The target is an EAL domain-containing protein from Bacillales: MKINQISTMFKYLRYLHNNHNFVIQEFKKSEEFKGLISKQKITTVFQPILSLVENETIGYEILNRPEITSLFPSTEKFYDYVGQSDNVFMVEAFLRNLSLERYSEQLEHSQEFKNRLVFLNIQPQVLTDSAYRSGKTLELLDKYNLSPSQVVLEMTEKEAVIDYNRFEKIIENYRLQGFRVAVDDAGTGYNSLKTLAYLKPEFIKIDKSLIRNINIQPAQQQLVELLVEFALQSKTDVIAEGIETLSELEFIQKLGVHYGQGYALGKPNPLLKNGIVPLTQSPIVTPANLYRAK

The starting design is an 84-residue minibinder: GVSEEDKFNLRIKLVNIFEAAFKRSGKEDSEELREIIAYLLRDDFDFDDFFDWLDDNYGGDEPFRFFIIALRLFVDRKLEILRQ

Co-folded model of the target and the binder:
């Protein structure tokens, strides 16, 4: 056996050993994940989204939170795995039905919430799936007596940047079905402006990392002001995420952001509850508000 | 009518915007950011010359080109408001 063949055989054996350990760990994770996909293991909560101008709840983000386990120690880890899973469509179908079922159950107890917006997080693969593009979500809405015109599909910027022209056509198909689109600003920088220009979503959500302590962060204040003014040109409404303090809220209102969510306004809750805009200084007309009026 | 003080304050807003955007892109230590800030702090600064320079030097990167467009609109609107 030549020296090269012996070296190659040792590399191959090491590869098999490392992949064997990887396969065992992935099998354990897959089995724990499957055990989490049940109604009894998943808590659904509704986080109010408010008009900061009118001090009223405009809708809810539906959040499904799996039971915490050693292999899935956070909701974030769970959803990261969903996006990588071979079963993403089956899991998303399960979660979508669970979200709408539980939302519909809450509506049985209060008619006043019936026409509010519903923000649904969607994995990127589901946006491109032919069954969903052909009306699968519409069928679920009919089942629960909900209108597509009240549904906002939340997507990440990451998937939009792969092929903006393709995603624009996909988004237009969902708009023809009556849906609206929200883009989460996961990149939160100059890259997000291209997304606004190409997709022209009905909403953009400013990430909480940009909102945190904004009242004492001049650079963040001015970047948010830029985003708001550019969003107005695209007829895009801006939602500030993660508003936790009155000082953050005051600056966000001063910067011309009309919508918000966060613990200062209303925590996620298993029940549909109104959020409340805490008393602050009276809003004044800002440059962004002047642009919208024109 | 826009005062030189108001123009300088707007330039500092642009410094802050570039610093924040580059930091969030992981590029806070880049030569590009240093060049842009140096330009913004020139004694002979002009907004139109600056945006032309940005487009000439960085407009080939499409995401950054949209950033330049947005900033130009931002500055134009701020100057219009300050004239009122």
């Amino acid at each position: 056996m030549k020296i090269n063949q012996i070296s190659t055989m040792f590399k191959y054996l090491r590869y098999l050993h490392n992949n064997h350990n990887f396969v065992i760990q992935e099998f354990k994770k897959s089995e724990e994940f499957k055990g989490l996909i049940s109604k009894q293991k998943i808590t659904t909560v509704f986080q109010p989204i408010l008009s900061l101008v009118e001090n009223e709840t405009i809708g809810y983000e539906i959040l499904n939170r799996p039971e915490i386990t050693s292999l899935f120690p956070s909701t974030e880890k769970f959803y990261d795995y969903v996006g990588q899973s071979d079963n993403v469509f089956m899991v998303e179908a399960f979660l979508r039905n669970l979200s709408l079922e539980r939302y519909s159950e809450q509506l049985e107890h209060s008619q006043e919430f019936k026409n509010r917006l519903v923000f649904l997080n969607i994995q990127p693969q589901v946006l491109t799936d032919s069954a969903y593009r052909s009306g699968k979500t519409l069928e679920l809405l009919d089942k629960y007596n909900l209108s597509p015109s009240q549904v906002v599909l939340e997507m990440t910027e990451k998937e939009a940047v792969i092929d903006y022209n393709r995603f624009e056509k996909i988004i237009e198909n969902y708009r023809l079905q009556g849906f609206r689109v929200a883009v989460d600003d996961a990149g939160t920088g100059y890259n997000s402006l291209k997304t606004l220009a190409y997709l022209k979503p009905e909403f953009i959500k400013i990430d909480k990392s940009l909102i945190r302590n904004i009242n004492i962060q001049p650079a963040q204040q001015q970047l948010v002001e830029l985003l708001v003014e550019f969003a107005l040109q695209s007829k895009t409404d801006v939602i500030a995420e993660g508003i936790e303090t009155l000082s953050e809220l005051e600056f966000i209102q001063k910067l011309g952001v009309h919508y918000g969510q966060g613990y200062a306004l209303g925590k996620p809750n298993p029940l549909l509850k109104n959020g409340i805009v805490p008393l602050t200084q009276s809003p004044i007309v800002t440059p962004a508000n002047l642009y919208r009026a024109k | 009518g826009v005062s030189e003080e108001d123009k300088f304050n707007l330039r500092i807003k642009l410094v802050n915007i570039f610093e924040a955007a580059f930091k969030r892109s992981g590029k806070e230590d880049s030569e590009e950011l240093r060049e842009i800030i140096a330009y913004l702090l020139r004694d002979d600064f002009d907004f139109d010359d600056f945006f032309d320079w940005l487009d000439d030097n960085y407009g080939g990167d499409e995401p950054f080109r949209f950033f330049i467009i947005a900033l130009r609109l931002f500055v134009d609107r701020k100057l219009e408001i300050l004239r009122q």

The target's site is mostly helical, with nonpolar L193, L223, L226 and F230, tyrosines Y190 and Y198, and charged K194, E225 and E229. The binder meets it with helices 1 and 4. The structures here are computed rather than measured, so read every effect on binding as a prediction.

## Step 1: D76->N

What does D76->N do at a binder position in helix 4 with no steady target contact? The variant scores far below the starting design, which remains the incumbent, the best design so far. No reliable pose emerges, and the contacts do not explain why.

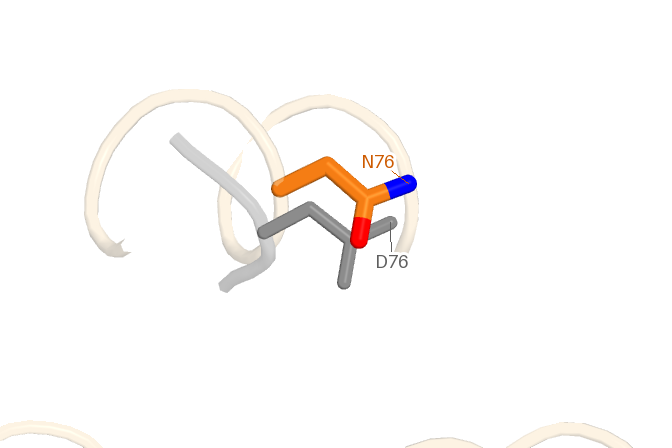
D76->N, with the old side chain gray and the new one orange; target residues, blue in close-ups, are too distant to appear. In every panel, a dashed line is a polar contact in that particular model; a bond that most other predictions lack is treated as absent in the text.

## Step 2: E62->F

Binder E62, in helix 4, forms a salt bridge with target K194 and a hydrogen bond with target Y198. How does E62->F fare? Computed binding goes down sharply, and the binder's placement becomes uncertain. Phenylalanine can replace neither polar link, which probably accounts for the drop.

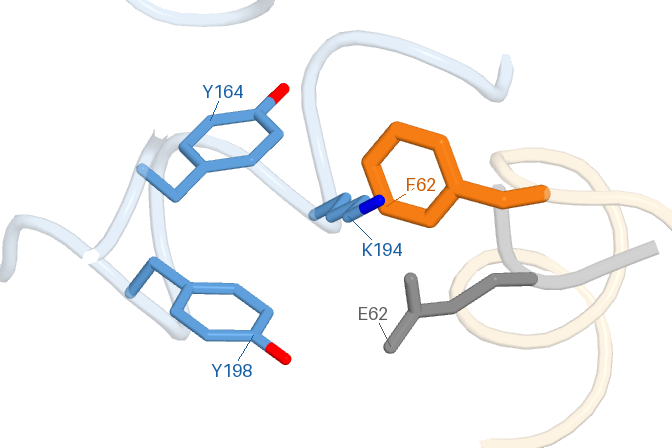
E62->F overlaid on the incumbent's pose, with target Y164, K194 and Y198.

## Step 3: F64->I

Binder F64, also in helix 4, rests against target Y190. What follows from F64->I? The modelled interaction gets weaker, with no dependable pose. A flat ring may suit the tyrosine better than a branched side chain does.

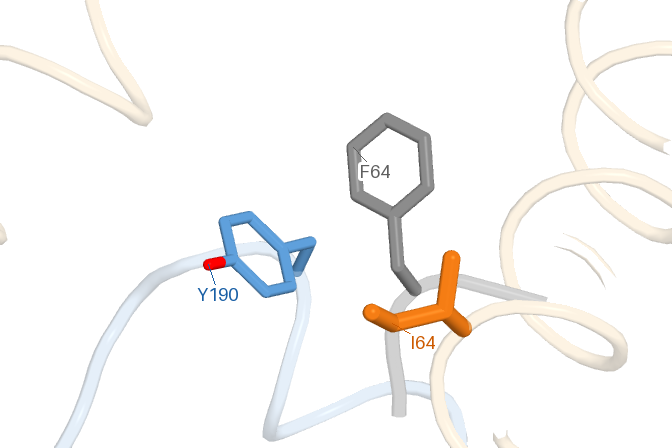
F64->I overlaid on the incumbent's pose, beside target Y190.

## Step 4: A70->I

What happens when A70->I enlarges the helix 4 residue touching target L193 and F230? This design scores far below the incumbent and cannot be placed with confidence. The space seems too tight for isoleucine.

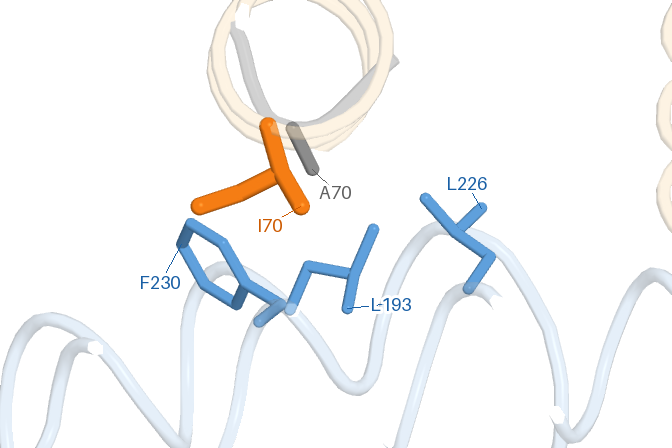
A70->I overlaid on the incumbent's pose, with target L193, L226 and F230.

## Step 5: F74->S

One turn further along, binder F74 lies against target E225, L226 and E229. What does F74->S do? The modelled interaction gets much weaker, leaving no clear pose. Serine is probably too small and polar to cover the target's leucine.

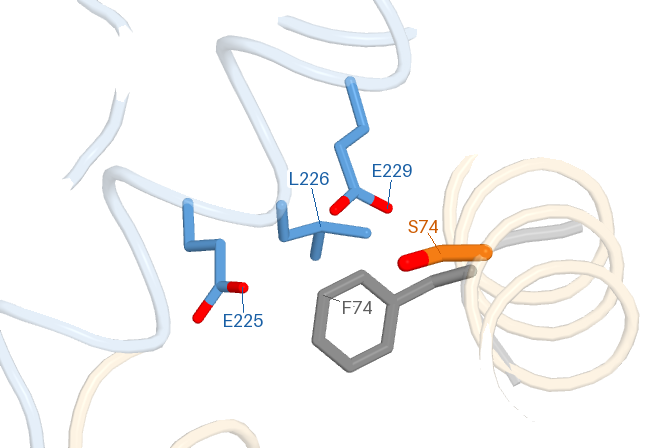
F74->S overlaid on the incumbent's pose, with target E225, L226 and E229.

## Step 6: P63->L and F66->D

In helix 4, P63 touches target N191, while F66 contacts target K194, A197 and Y198. How do P63->L and F66->D fare together? Computed binding goes far down, and the pose is unresolved. Trading a packed ring for a charge could be costly, but neither substitution is tested alone.

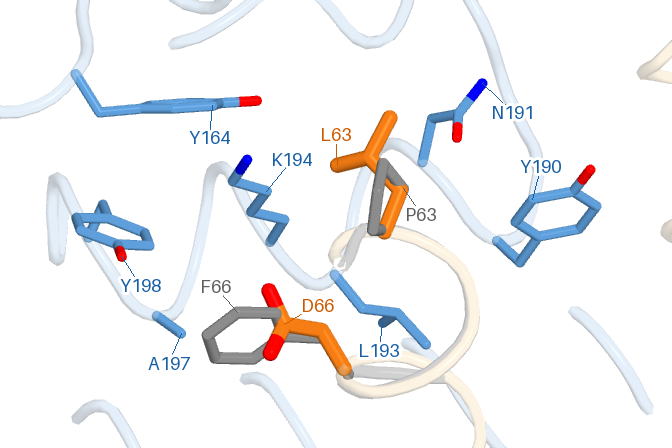
P63->L and F66->D overlaid on the incumbent's pose, near target N191, K194, A197 and Y198.

## Step 7: E62->K

What if E62->K reverses the charge that faces target K194 and Y198? The result scores far below the incumbent, without a trustworthy pose. The lysines may repel, though the drop with neutral phenylalanine suggests that losing glutamate's bonds matters in itself.

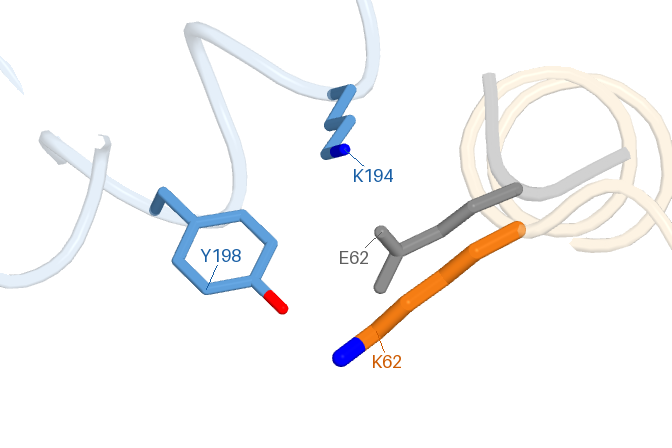
E62->K overlaid on the incumbent's pose, with target K194 and Y198.

## Step 8: P63->D and R77->W

Binder P63 contacts target N191, and R77, later in helix 4, only grazes target E229, L290 and Y291. What comes of P63->D with R77->W? The modelled interaction gets far weaker, and no convincing arrangement appears. Either substitution, or both, could be responsible.

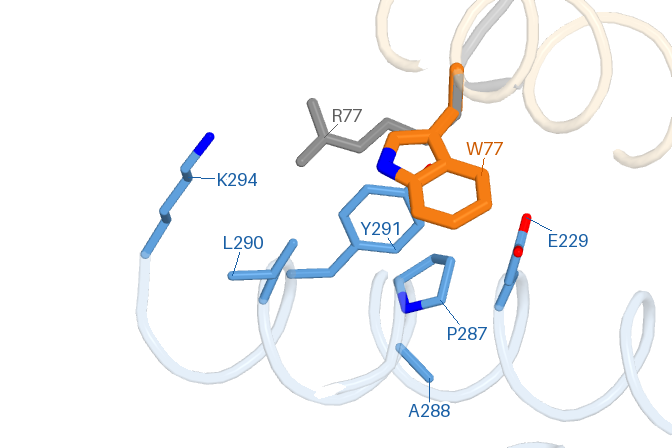
R77->W overlaid on the incumbent's pose, near target E229, L290 and Y291.

## Step 9: R77->Q

How does R77->Q fare alone, given the arginine's light contact with target E229, L290 and Y291? Computed binding goes down steeply, with the pose uncertain. Such faint contacts hardly explain this, although the positive charge may help near the target's glutamate.

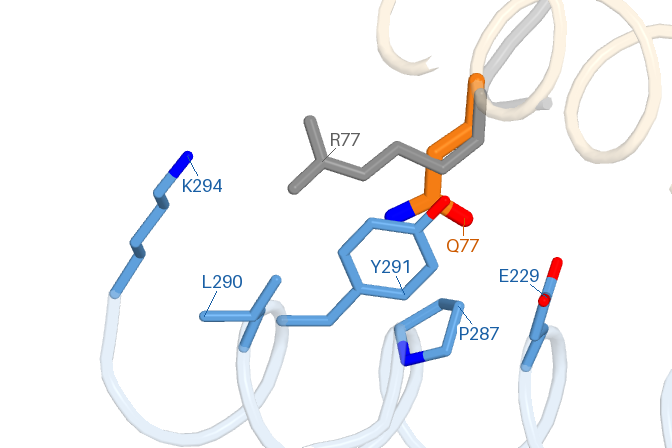
R77->Q overlaid on the incumbent's pose, near target E229, L290 and Y291.

## Step 10: A20->L

In helix 1, binder A20 sits against target A219 and L223. What does A20->L do? The variant scores far above the starting design and becomes the incumbent.

Leucine keeps both contacts and reaches target Q220, probably filling space that alanine leaves empty. Elsewhere, binder P63 gains contact with target Y190 and binder A70 with target L226, while binder F74 loses target E229.

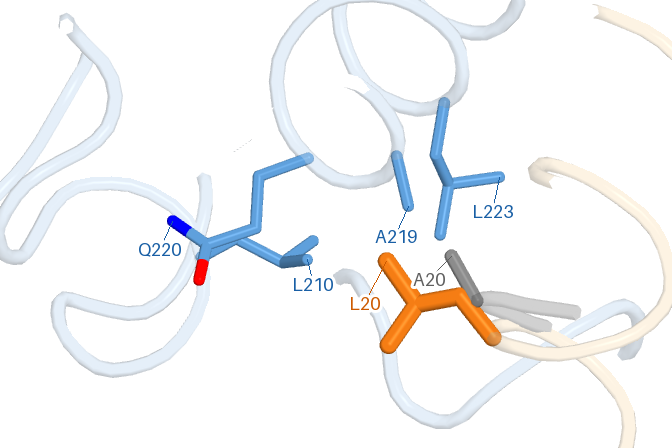
A20->L with target L210, A219, Q220 and L223.

## Step 11: F64->I

With L20 carried forward, binder F64 still leans on target Y190. How does F64->I fare in this setting? The modelled interaction gets much weaker, and the pose is again unreliable. Both tests point to a preference for an aromatic ring here.

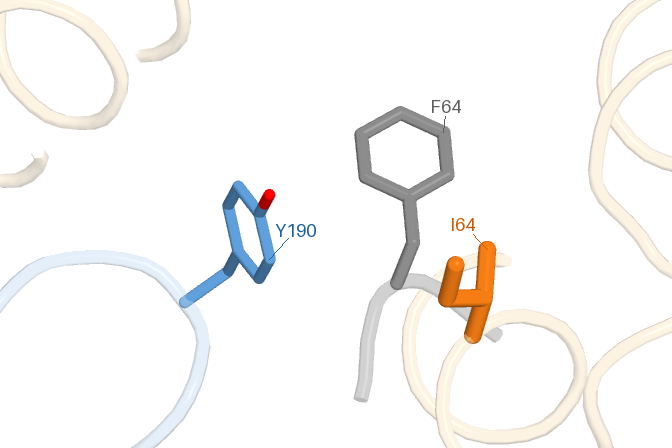
F64->I overlaid on the incumbent's pose, next to target Y190.

## Step 12: A70->S

Binder A70 now touches target L193, L226 and F230. What is the effect of A70->S? Computed binding goes down. Serine keeps target L193 and F230 but loses L226, and binder R77 loses its packing against target E229. A hydroxyl likely suits this greasy spot poorly; with the isoleucine result, that suggests a need for something both small and nonpolar.

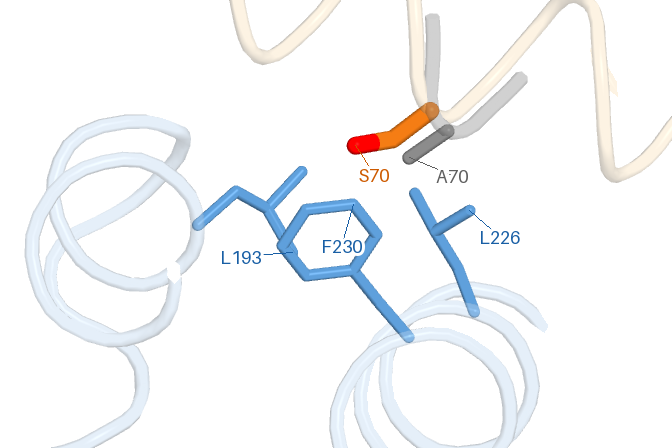
A70->S with target L193, L226 and F230.

## Step 13: F66->E and F74->H

Binder F66 covers target L193, K194, A197 and Y198, while binder F74 meets target E225 and L226. What do F66->E and F74->H do together? The pair scores below the incumbent.

The glutamate retains only target K194 and A197. Histidine keeps its predecessor's partners and adds a hydrogen bond to target E229. Packing is also lost between binder A70 and target L226, and between binder R77 and target E229. Reduced packing may outweigh the new bond, though the two substitutions cannot be judged separately.

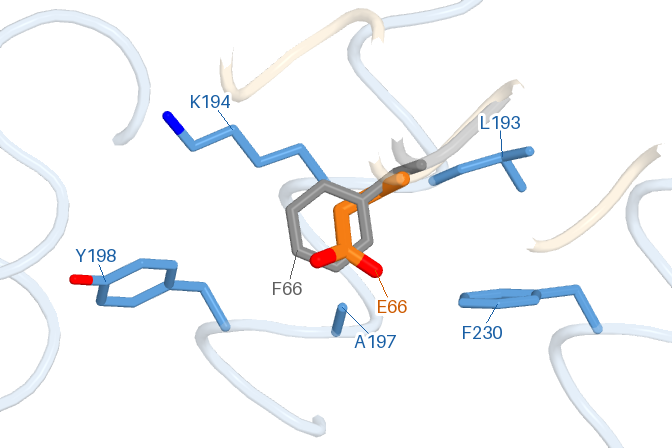
F66->E near target L193, K194, A197 and Y198.

## Step 14: S25->N and L73->R

Binder S25, in helix 1, touches target Y190, and binder L73, in helix 4, just brushes target Q233. How do S25->N and L73->R fare? The modelled interaction gets stronger, and both are carried forward in a new incumbent.

Asparagine stays against target Y190 and hydrogen-bonds to it, while arginine hydrogen-bonds to target Q233. Binder R24 loses contact with target T188. The added bonds plausibly explain the gain, but each one's share is unknown.

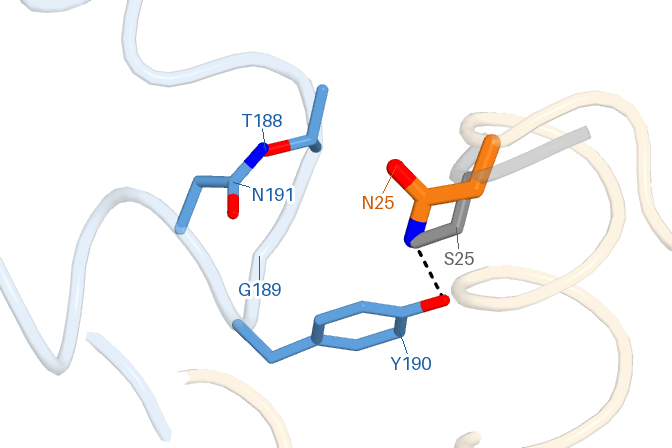
S25->N with target T188, G189, Y190 and N191.

## Step 15: F67->V

From helix 4, binder F67 spans target Y190, L193 and L226. What follows from F67->V? Computed binding goes down markedly, so the incumbent stays.

Valine reaches target Y190 and L193 but not L226. Binder A70 also loses target L226, and binder E62 stops packing against target Y198. Binder K78 gains a salt bridge to target E229, apparently too little to make up for the missing ring.

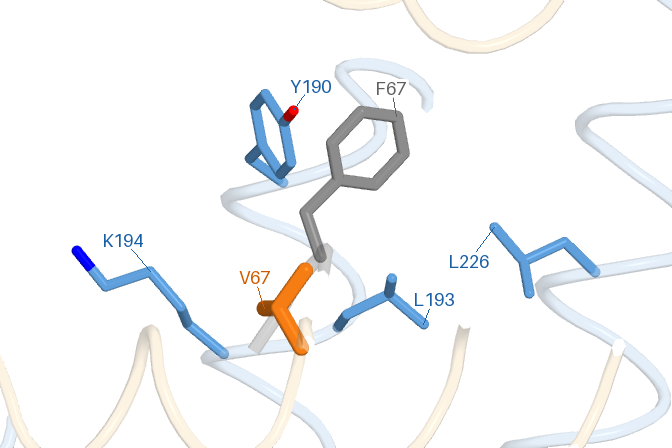
F67->V with target Y190, L193, K194 and L226.

## What this target wants

The best design overall carries A20->L, S25->N and L73->R, has a confidently predicted interface and scores far above the start: GVSEEDKFNLRIKLVNIFELAFKRNGKEDSEELREIIAYLLRDDFDFDDFFDWLDDNYGGDEPFRFFIIALRRFVDRKLEILRQ

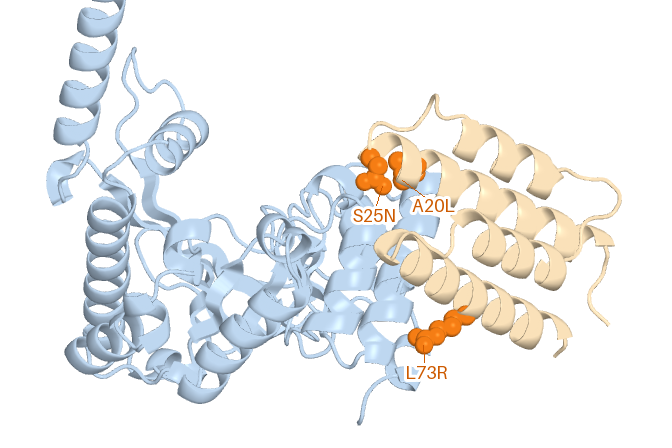
The final complex, with the target pale blue, the binder pale orange and side chains that differ from the start as orange spheres.

On the binder's helix 1, the predictions favor leucine over alanine at 20, against target A219, Q220 and L223. On helix 4, they favor phenylalanine at 64, 67 and 74, and probably 66, covering the surface around target Y190, L193 and L226, with a small, nonpolar alanine at 70.

Around this core, they favor glutamate at binder position 62 for target K194 and Y198, and arginine at 77, which forms a salt bridge with target E229 in the final model. Hydrogen-bonding side chains at binder positions 25 and 73 are favored as a pair, and binder D76 is preferred to asparagine for unclear reasons. The predictions argue against shrinking the aromatic residues, making position 70 bulky or polar, and removing the charges at 62, 76 or 77.